# Fitting a minibinder to the ATP synthase epsilon chain

The starting design is a helical minibinder of 70 residues that lays its second and third helices across the strands and loops of its target, the ATP synthase epsilon chain from Dadabacteria bacterium. Every structure and binding effect described here is computed, not measured.

Target sequence: MTEISTLAEKLRLKIITPEKLVFDGEVEELVAPGQMGEFGVLPGHVPFLSVLFPGRLRFRTEESGENTLIIHGGLADVKDDTISILTDQSENPEEVDVSAAKKDAEAFQKELDELQDAEPSQREELDKKLRIARARAGE

Starting binder: MKEYKKELKKLRKRLKKIAKNKGKEIAKIFLEEIKELIKLLDDFEEDDETDEEFLAAIRIIAKFVDKLEK

Predicted complex (target, then binder):
């Protein structure tokens, strides 16, 4: 009779860059590219802060169903059924050149495979470029 | 141990300066989110345990602040 109030049947998702509010709205769920792999957020999730790698951010809305954005890494802050994604940049997958991205990913992977005795920062930067290219490519 | 507290304090000062100089509404929204994150990180340290993701988050916040100062 009394439905248990899982009032957080919806999450509020805010995706923010220093220059732009990319998204602010209700979502049913979110999947984000964390350091330890993809992680999901549903209503009722405990408070949580995570570092995000470059990758694809996926979320589901009642109005448009599945939505995907490419992000260049950042932070996810989850509290009070609100997810704030702070990222340097986001891209619409529909606006990227997938063919070029696949070529970039192959080139960056090759550079990474050939990299030896490099400073950790050099390897990290190349890995970031590879992750962005793969996200653009849909990989 | 307390090195990151100094960094958080510096970031708070820089954010105040940015807030005074920025007229864009979106910069204010982003600043409020960063302000909340800095508060969270500052409060969490009570038990003196620091992990690498915690420190990485601070470094990412610093990069965001760098970008906002431009």
């Amino acid at each position: 009779m009394t439905e248990i109030s899982t009032l957080a049947e919806k999450l509020r998702l805010k995706i923010i860059t220093p220059e732009k509010l990319v998204f602010d709205g209700e979502v049913e769920e979110l999947v984000a590219p964390g350091q330890m792999g993809e992680f999901g957020v549903l209503p009722g999730h405990v408070p949580f802060l995570s570092v995000l790698f470059p990758g694809r951010l996926r979320f589901r809305t009642e109005e448009s169903g599945e939505n995907t954005l490419i992000i260049h890494g950042g932070l996810a802050d989850v509290k009070d059924d609100t997810i704030s994604i702070l990222t340097d940049q986001s891209e619409n997958p529909e606006e990227v050149d997938v063919s070029a991205a696949k070529k970039d990913a192959e080139a960056f992977q090759k550079e990474l495979d050939e990299l030896q005795d490099a400073e950790p920062s050099q390897r990290e930067e190349l890995d970031k470029k590879l992750r962005i290219a793969r996200a653009r490519a849909g990989e | 141990m307390k090195e990151y507290k100094k960094e958080l304090k510096k970031l708070r000062k820089r954010l105040k300066k940015i807030a005074k100089n920025k007229g864009k509404e979106i910069a204010k929204i982003f600043l409020e989110e960063i302000k909340e994150l800095i508060k969270l990180l500052d409060d969490f340290e009570e038990d003196d345990e620091t992990d690498e993701e915690f420190l990485a988050a601070i470094r990412i916040i610093a990069k965001f602040v760098d970008k906002l100062e431009k």

Target residues are always labelled as such; all others belong to the binder. From helix 2, I29 touches target I16, F30 nestles against target I16, T17, P18 and L86, and E33 hydrogen-bonds to target S84. Just before that helix, I26 lies along target E19, K20 and L21. Helix 3 runs from E53, beside target S50 and V51, to F64 and K67, beside target D88.

Each variant is compared with the reference, the best design so far.

## Along the two contact helices

Would I60->F likely compromise the binder's hold? Unlikely; the hold probably stays the same. Isoleucine touches target V51, G74 and L75, whereas the larger ring keeps target G74 and reaches target L86, T87 and D88. It seems to trade one patch for another, and I60 stays.

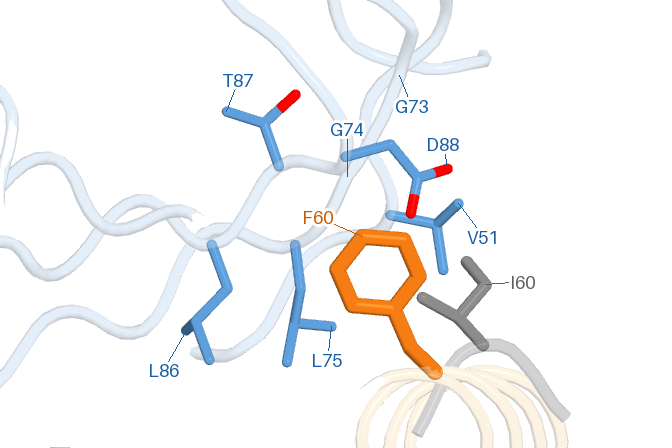
I60->F among target V51, G74, L75, L86, T87 and D88, with the old side chain gray, the new one orange and target residues blue. Here and below, any dashes link polar atoms that lie close in one sampled model; the text counts only contacts that most of the models share.

Is the I29->E variant likely to gain or lose affinity? Likely to gain, and it becomes the reference. Glutamate still touches target I16 and adds a salt bridge to target K14. Elsewhere, K63 pairs with target D88 while nearing target K128. The bridge at position 29 is a tempting explanation, though only an inference.

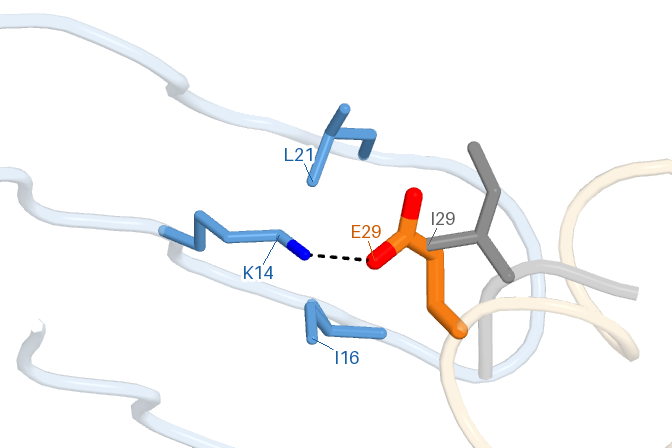
I29->E beside target K14, I16 and L21.

What verdict would you give E53->D? Neutral; predicted binding is flat. In this reference E53 only rests against target L49, and the shorter aspartate can do the same.

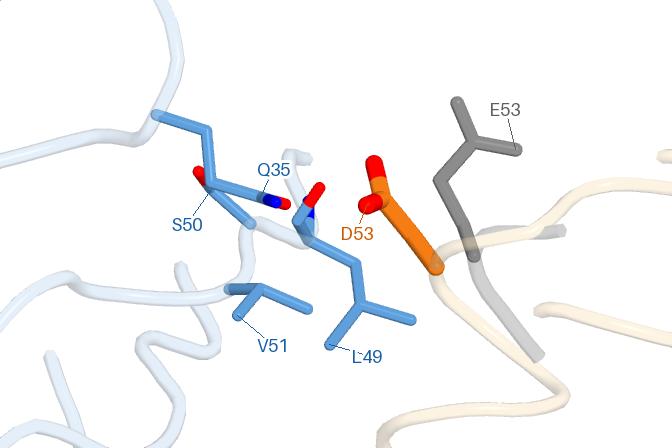
E53->D near target L49, S50 and V51.

Is binding better after E36->Y, or not? Not better; it is predicted to be unchanged. On helix 2, the tyrosine keeps glutamate's contact with target K79 and also reaches target D77, while K63 loses its salt bridge. Covering more surface brings no evident benefit here.

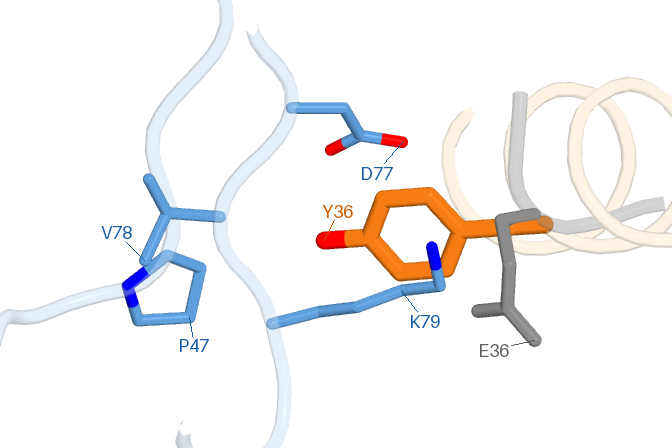
E36->Y beside target D77 and K79.

## Helix 2 over the target's strands

Does E33->M give the target a stronger partner? No, a weaker one is predicted. Methionine removes a negative charge near target D77 and still touches target L86, but it loses the hydrogen bond to target S84. That polar contact may be worth more than relief from repulsion.

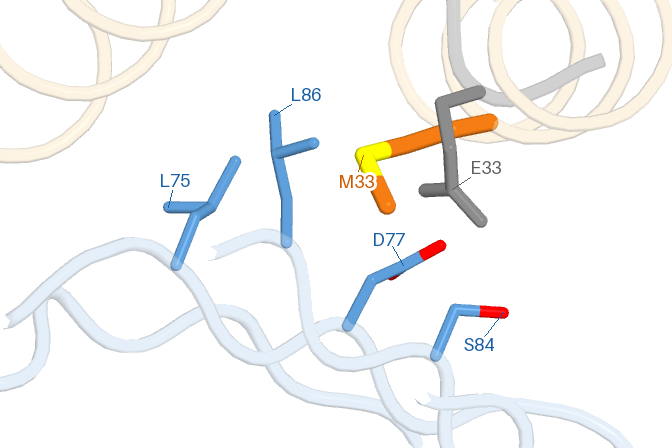
E33->M among target D77, S84 and L86.

Would you estimate that F30->P improves, impairs or maintains binding? It likely impairs it. Proline gives up target I16, T17 and L86, meeting target P18, E19 and K20 as the binder shifts. It lacks both the broad aromatic face and a backbone NH, so packing and helix geometry may both suffer.

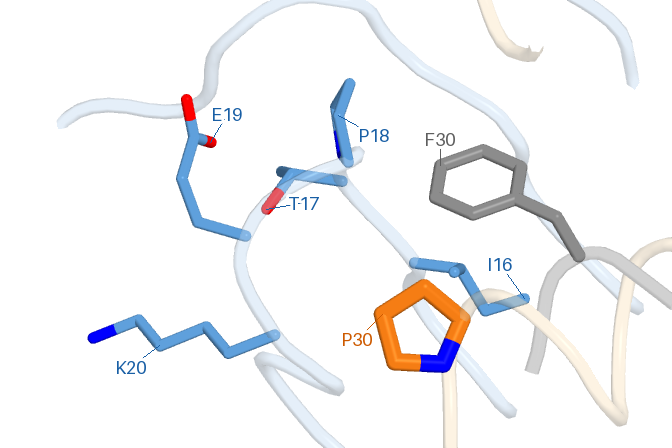
F30->P near target I16 through K20, with the old binder laid onto the new pose.

Would E29->K likely compromise the hold? Unlikely; it probably stays the same. Lysine loses the bridge to target K14 and only grazes target I16 and L21. That bridge therefore looks dispensable, although new contacts elsewhere, including a hydrogen bond from E53 to target S50, may compensate.

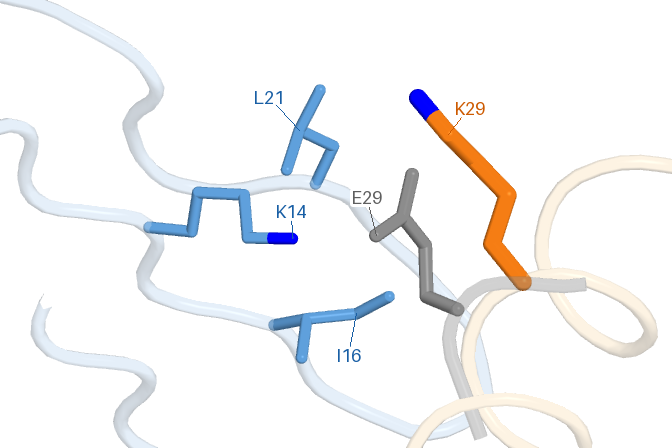
E29->K beside target K14, I16 and L21.

Is E29->P likely to gain or lose affinity? Likely to lose it. Proline keeps target I16 but drops the salt bridge, and I26 leaves target I16, K20 and L21. Since lysine does without the bridge, proline's disturbance of the helical backbone is the more plausible cause.

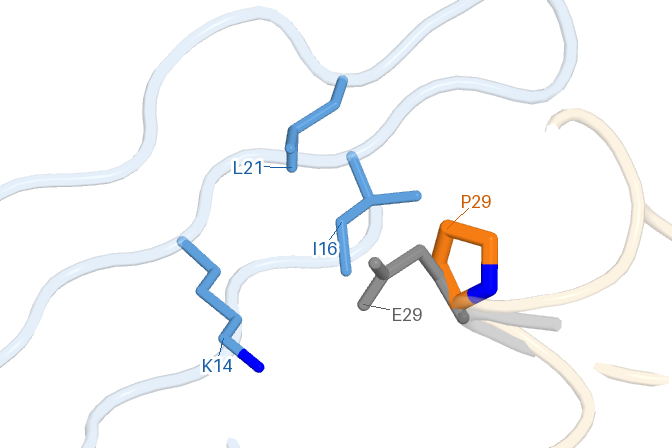
E29->P beside target K14, I16 and L21.

What is your verdict on F30->M? Neutral; computed binding is level. Of the ring's partners, methionine retains only target L86, while F64 picks up target I16. A flexible, greasy side chain may let the neighbours fill in. The reference keeps F30.

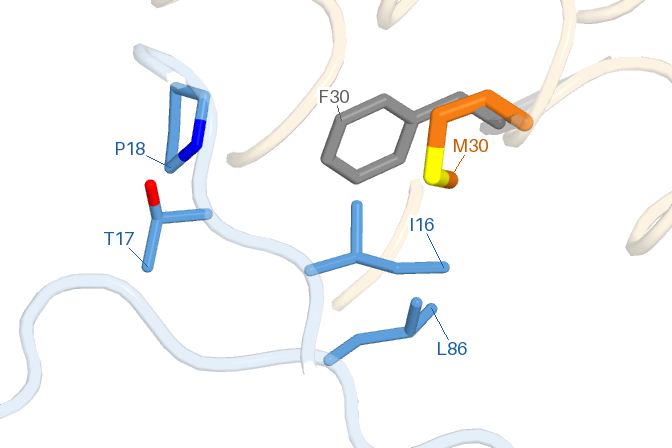
F30->M among target I16, T17, P18 and L86.

## The flanks of the interface

Is binding better after A56->D? No; it is expected to stay about the same. Alanine and aspartate alike only brush target V51 from helix 3, and the added charge finds no partner.

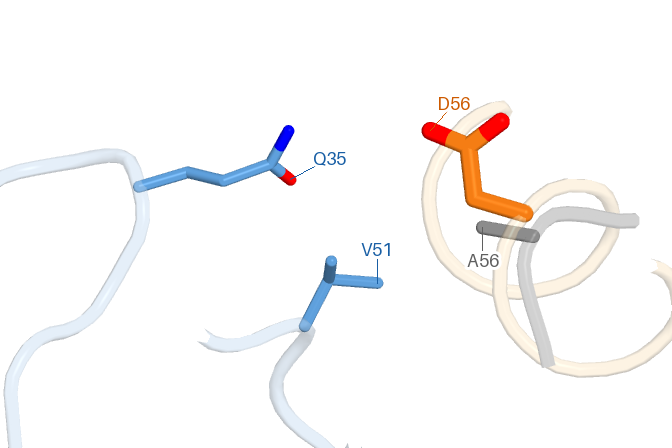
A56->D near target Q35 and V51.

Could E29->Y give the target a stronger partner? No, probably an equivalent one. Tyrosine exchanges the bridge to target K14 for contact with target L21 and keeps target I16. This position appears to accept quite different chemistries, and glutamate stays.

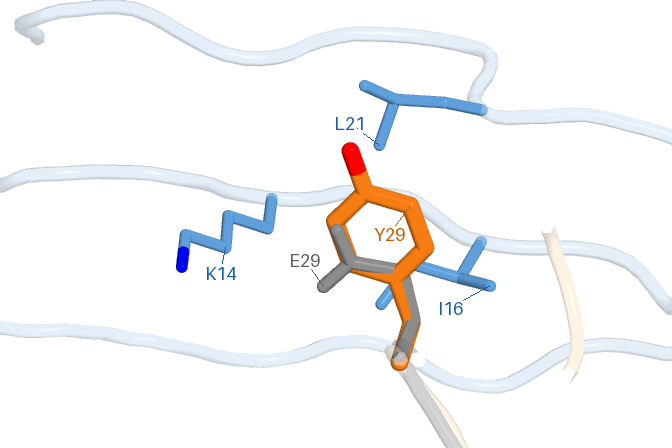
E29->Y beside target K14, I16 and L21.

Does K63->N improve, impair or maintain binding? It likely improves it, and this variant becomes the reference. The lysine on helix 3 bridges to target D88 but sits near the positive target K128; asparagine makes no lasting target contact.

The binder also resettles. I26 leaves target I16, K20 and L21, while A27 touches target K20 and forms a hydrogen bond, backbone to backbone, with target P18. Relief from repulsion, the new seating, or both may outweigh the lost bridge.

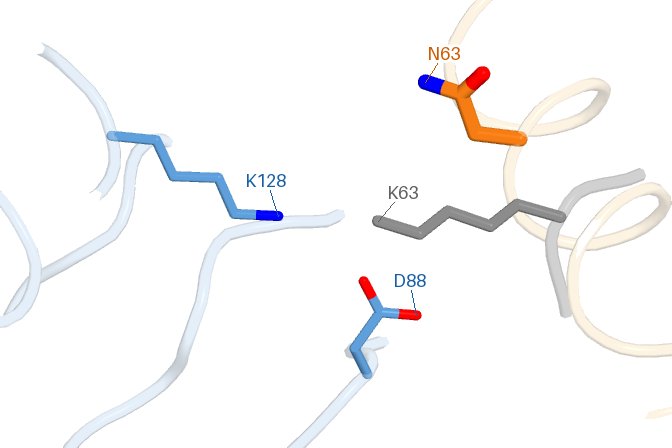
K63->N near target D88 and K128.

## Helix 2 and the loop before it

Would E33->S likely compromise the hold? Yes, and the predicted loss is large. Glutamate lies against target S84 and L86, whereas serine hardly reaches target D77 and L86. E29 regains its bridge to target K14 without rescuing the variant. Together with methionine, this suggests that position 33 needs both reach and a polar tip.

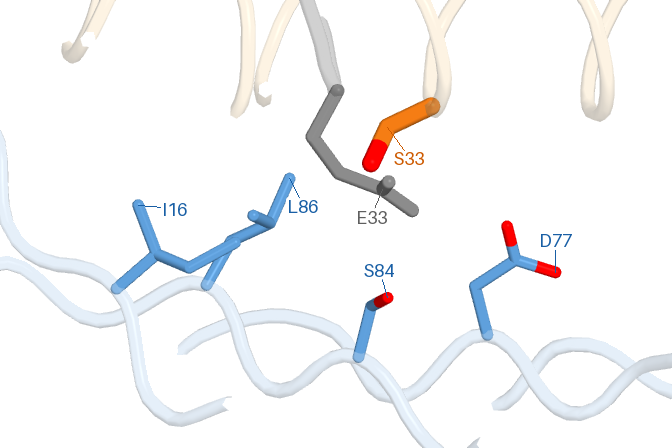
E33->S among target D77, S84 and L86.

Should we expect G23->I to gain or lose affinity? It likely loses. Neither loop residue makes lasting contact with the target, though the bridge from E36 to target K79 disappears. Glycine may permit a turn that isoleucine resists, but the contacts cannot establish that.

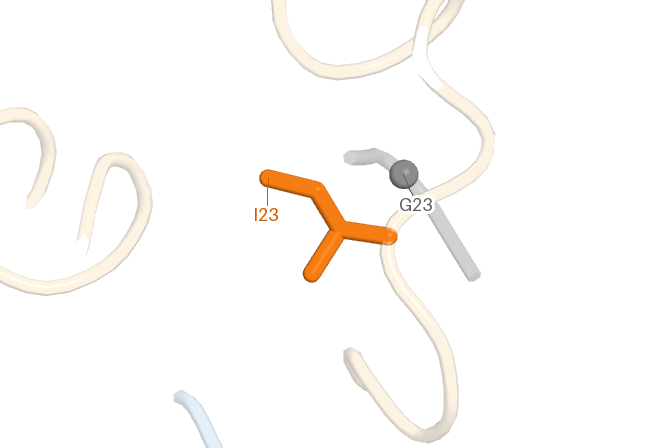
G23->I in the binder's loop, with no target residue close enough to draw.

## The contact face and its supporting helices

What verdict would you give E53->D on the present reference? Unfavourable; predicted binding goes down. E53 now hydrogen-bonds to target S50 and the backbone of target V51. Aspartate, one carbon shorter, loses these bonds and merely skims target L49. The binder moves, and A27 lets go of target P18 and K20. A mutation that is neutral earlier apparently becomes costly once glutamate's full length is in use.

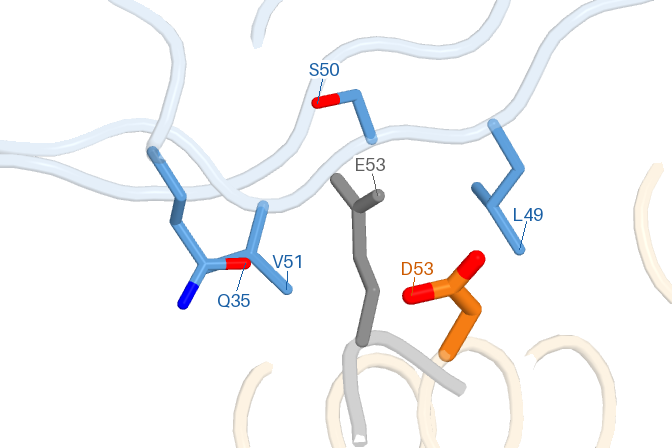
E53->D near target Q35, L49, S50 and V51.

Is binding better after L55->E, or not? It is predicted to be worse. Neither side chain engages the target, yet A27 loses its contacts and I26 returns to its earlier ones. The effect looks indirect, perhaps because a charge in place of leucine unsettles the packing around helix 3.

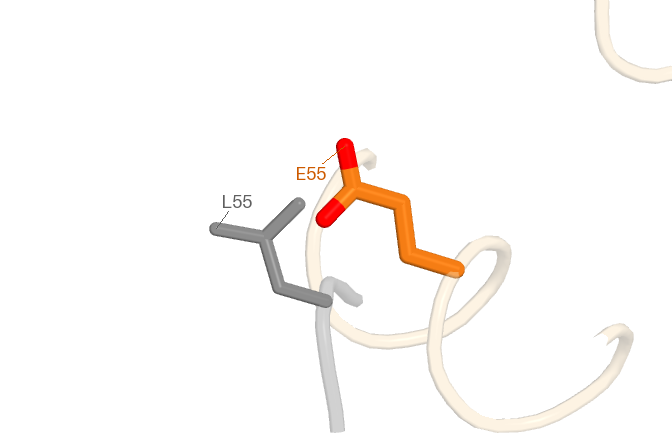
L55->E on helix 3, with no target residue close enough to draw.

Does F30->I offer the target a stronger partner? No, a far weaker one is predicted. Isoleucine keeps target L86 but loses target I16, T17 and P18, and A27 detaches as the binder shifts. Methionine is tolerated with the same reduced contact, so isoleucine's branching near the backbone may matter, or this reference may depend more on the ring.

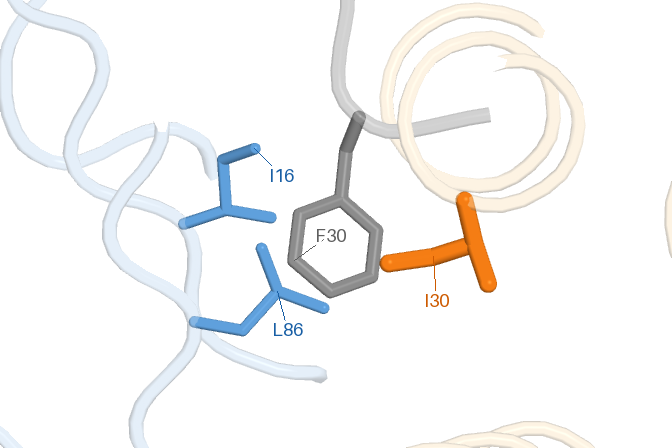
F30->I near target I16 and L86, with the old binder laid onto the new pose.

Would you expect Y4->F to improve, impair or maintain binding? It likely impairs it. The mutation removes a hydroxyl from helix 1, where neither ring holds the target. A27 loses its contacts and I34 leaves target L86, but why they do so is unexplained.

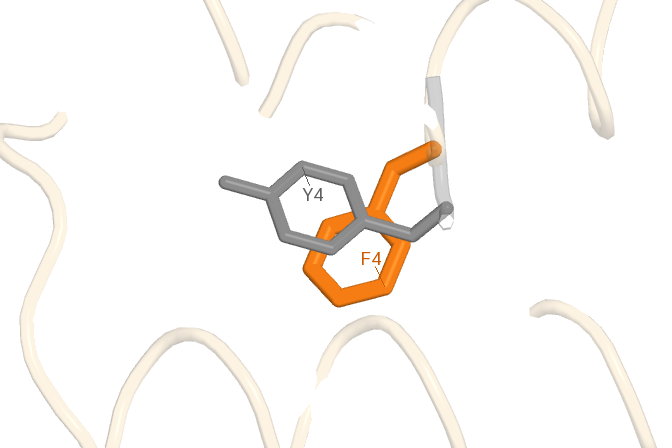
Y4->F with the old binder laid onto the new pose and no target residue close enough to draw.

Would L37->M likely loosen the hold? Unlikely; it probably stays the same. Leucine touches target D77 from helix 2, and methionine adds target L49, L75 and L86, while E33 regains its hydrogen bond to target S84. The extra contacts bring no clear predicted gain, so L37 stays.

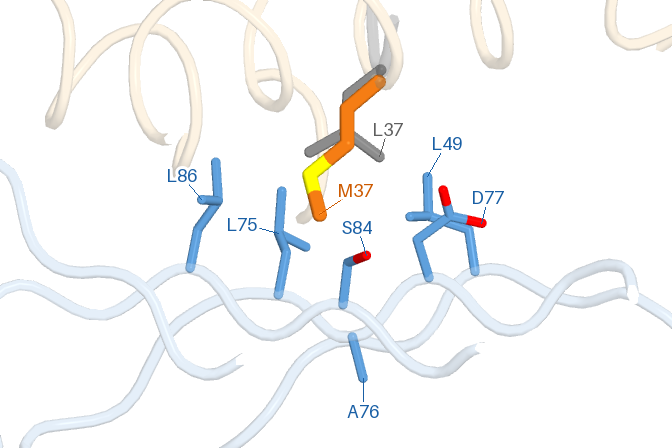
L37->M among target L49, L75, D77 and L86.

## The interface as a whole

The best design is I29->E + K63->N. It is predicted to bind far better than the start, and its interface is modelled with confidence.

Final binder: MKEYKKELKKLRKRLKKIAKNKGKEIAKEFLEEIKELIKLLDDFEEDDETDEEFLAAIRIIANFVDKLEK

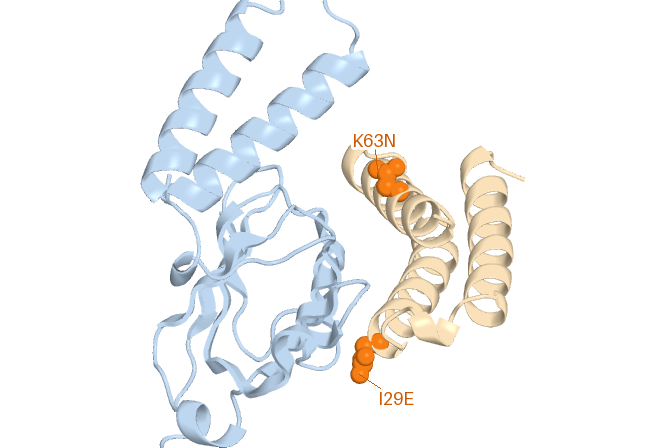
The final complex, with the target pale blue, the binder pale orange and the side chains from I29->E + K63->N as orange spheres.

What, then, does this target want? The predictions favor phenylalanine at 30 against target I16, T17, P18 and L86, and long, polar glutamates at 33 and 53, reaching target S84 and target S50 and V51 respectively. Hydrophobic I60 and F64 complete the face, and the preferred seating bonds the backbone of A27 to target P18. At 29, glutamate does better than isoleucine, with lysine and tyrosine about its equal. At 63, neutral asparagine is preferred to lysine near target K128.

The predictions argue against proline at 29 or 30, isoleucine at 30, serine or methionine at 33, and shortening E53 when it is hydrogen-bonded. They also favor keeping Y4, G23 and L55, which appear to support the interface from outside it.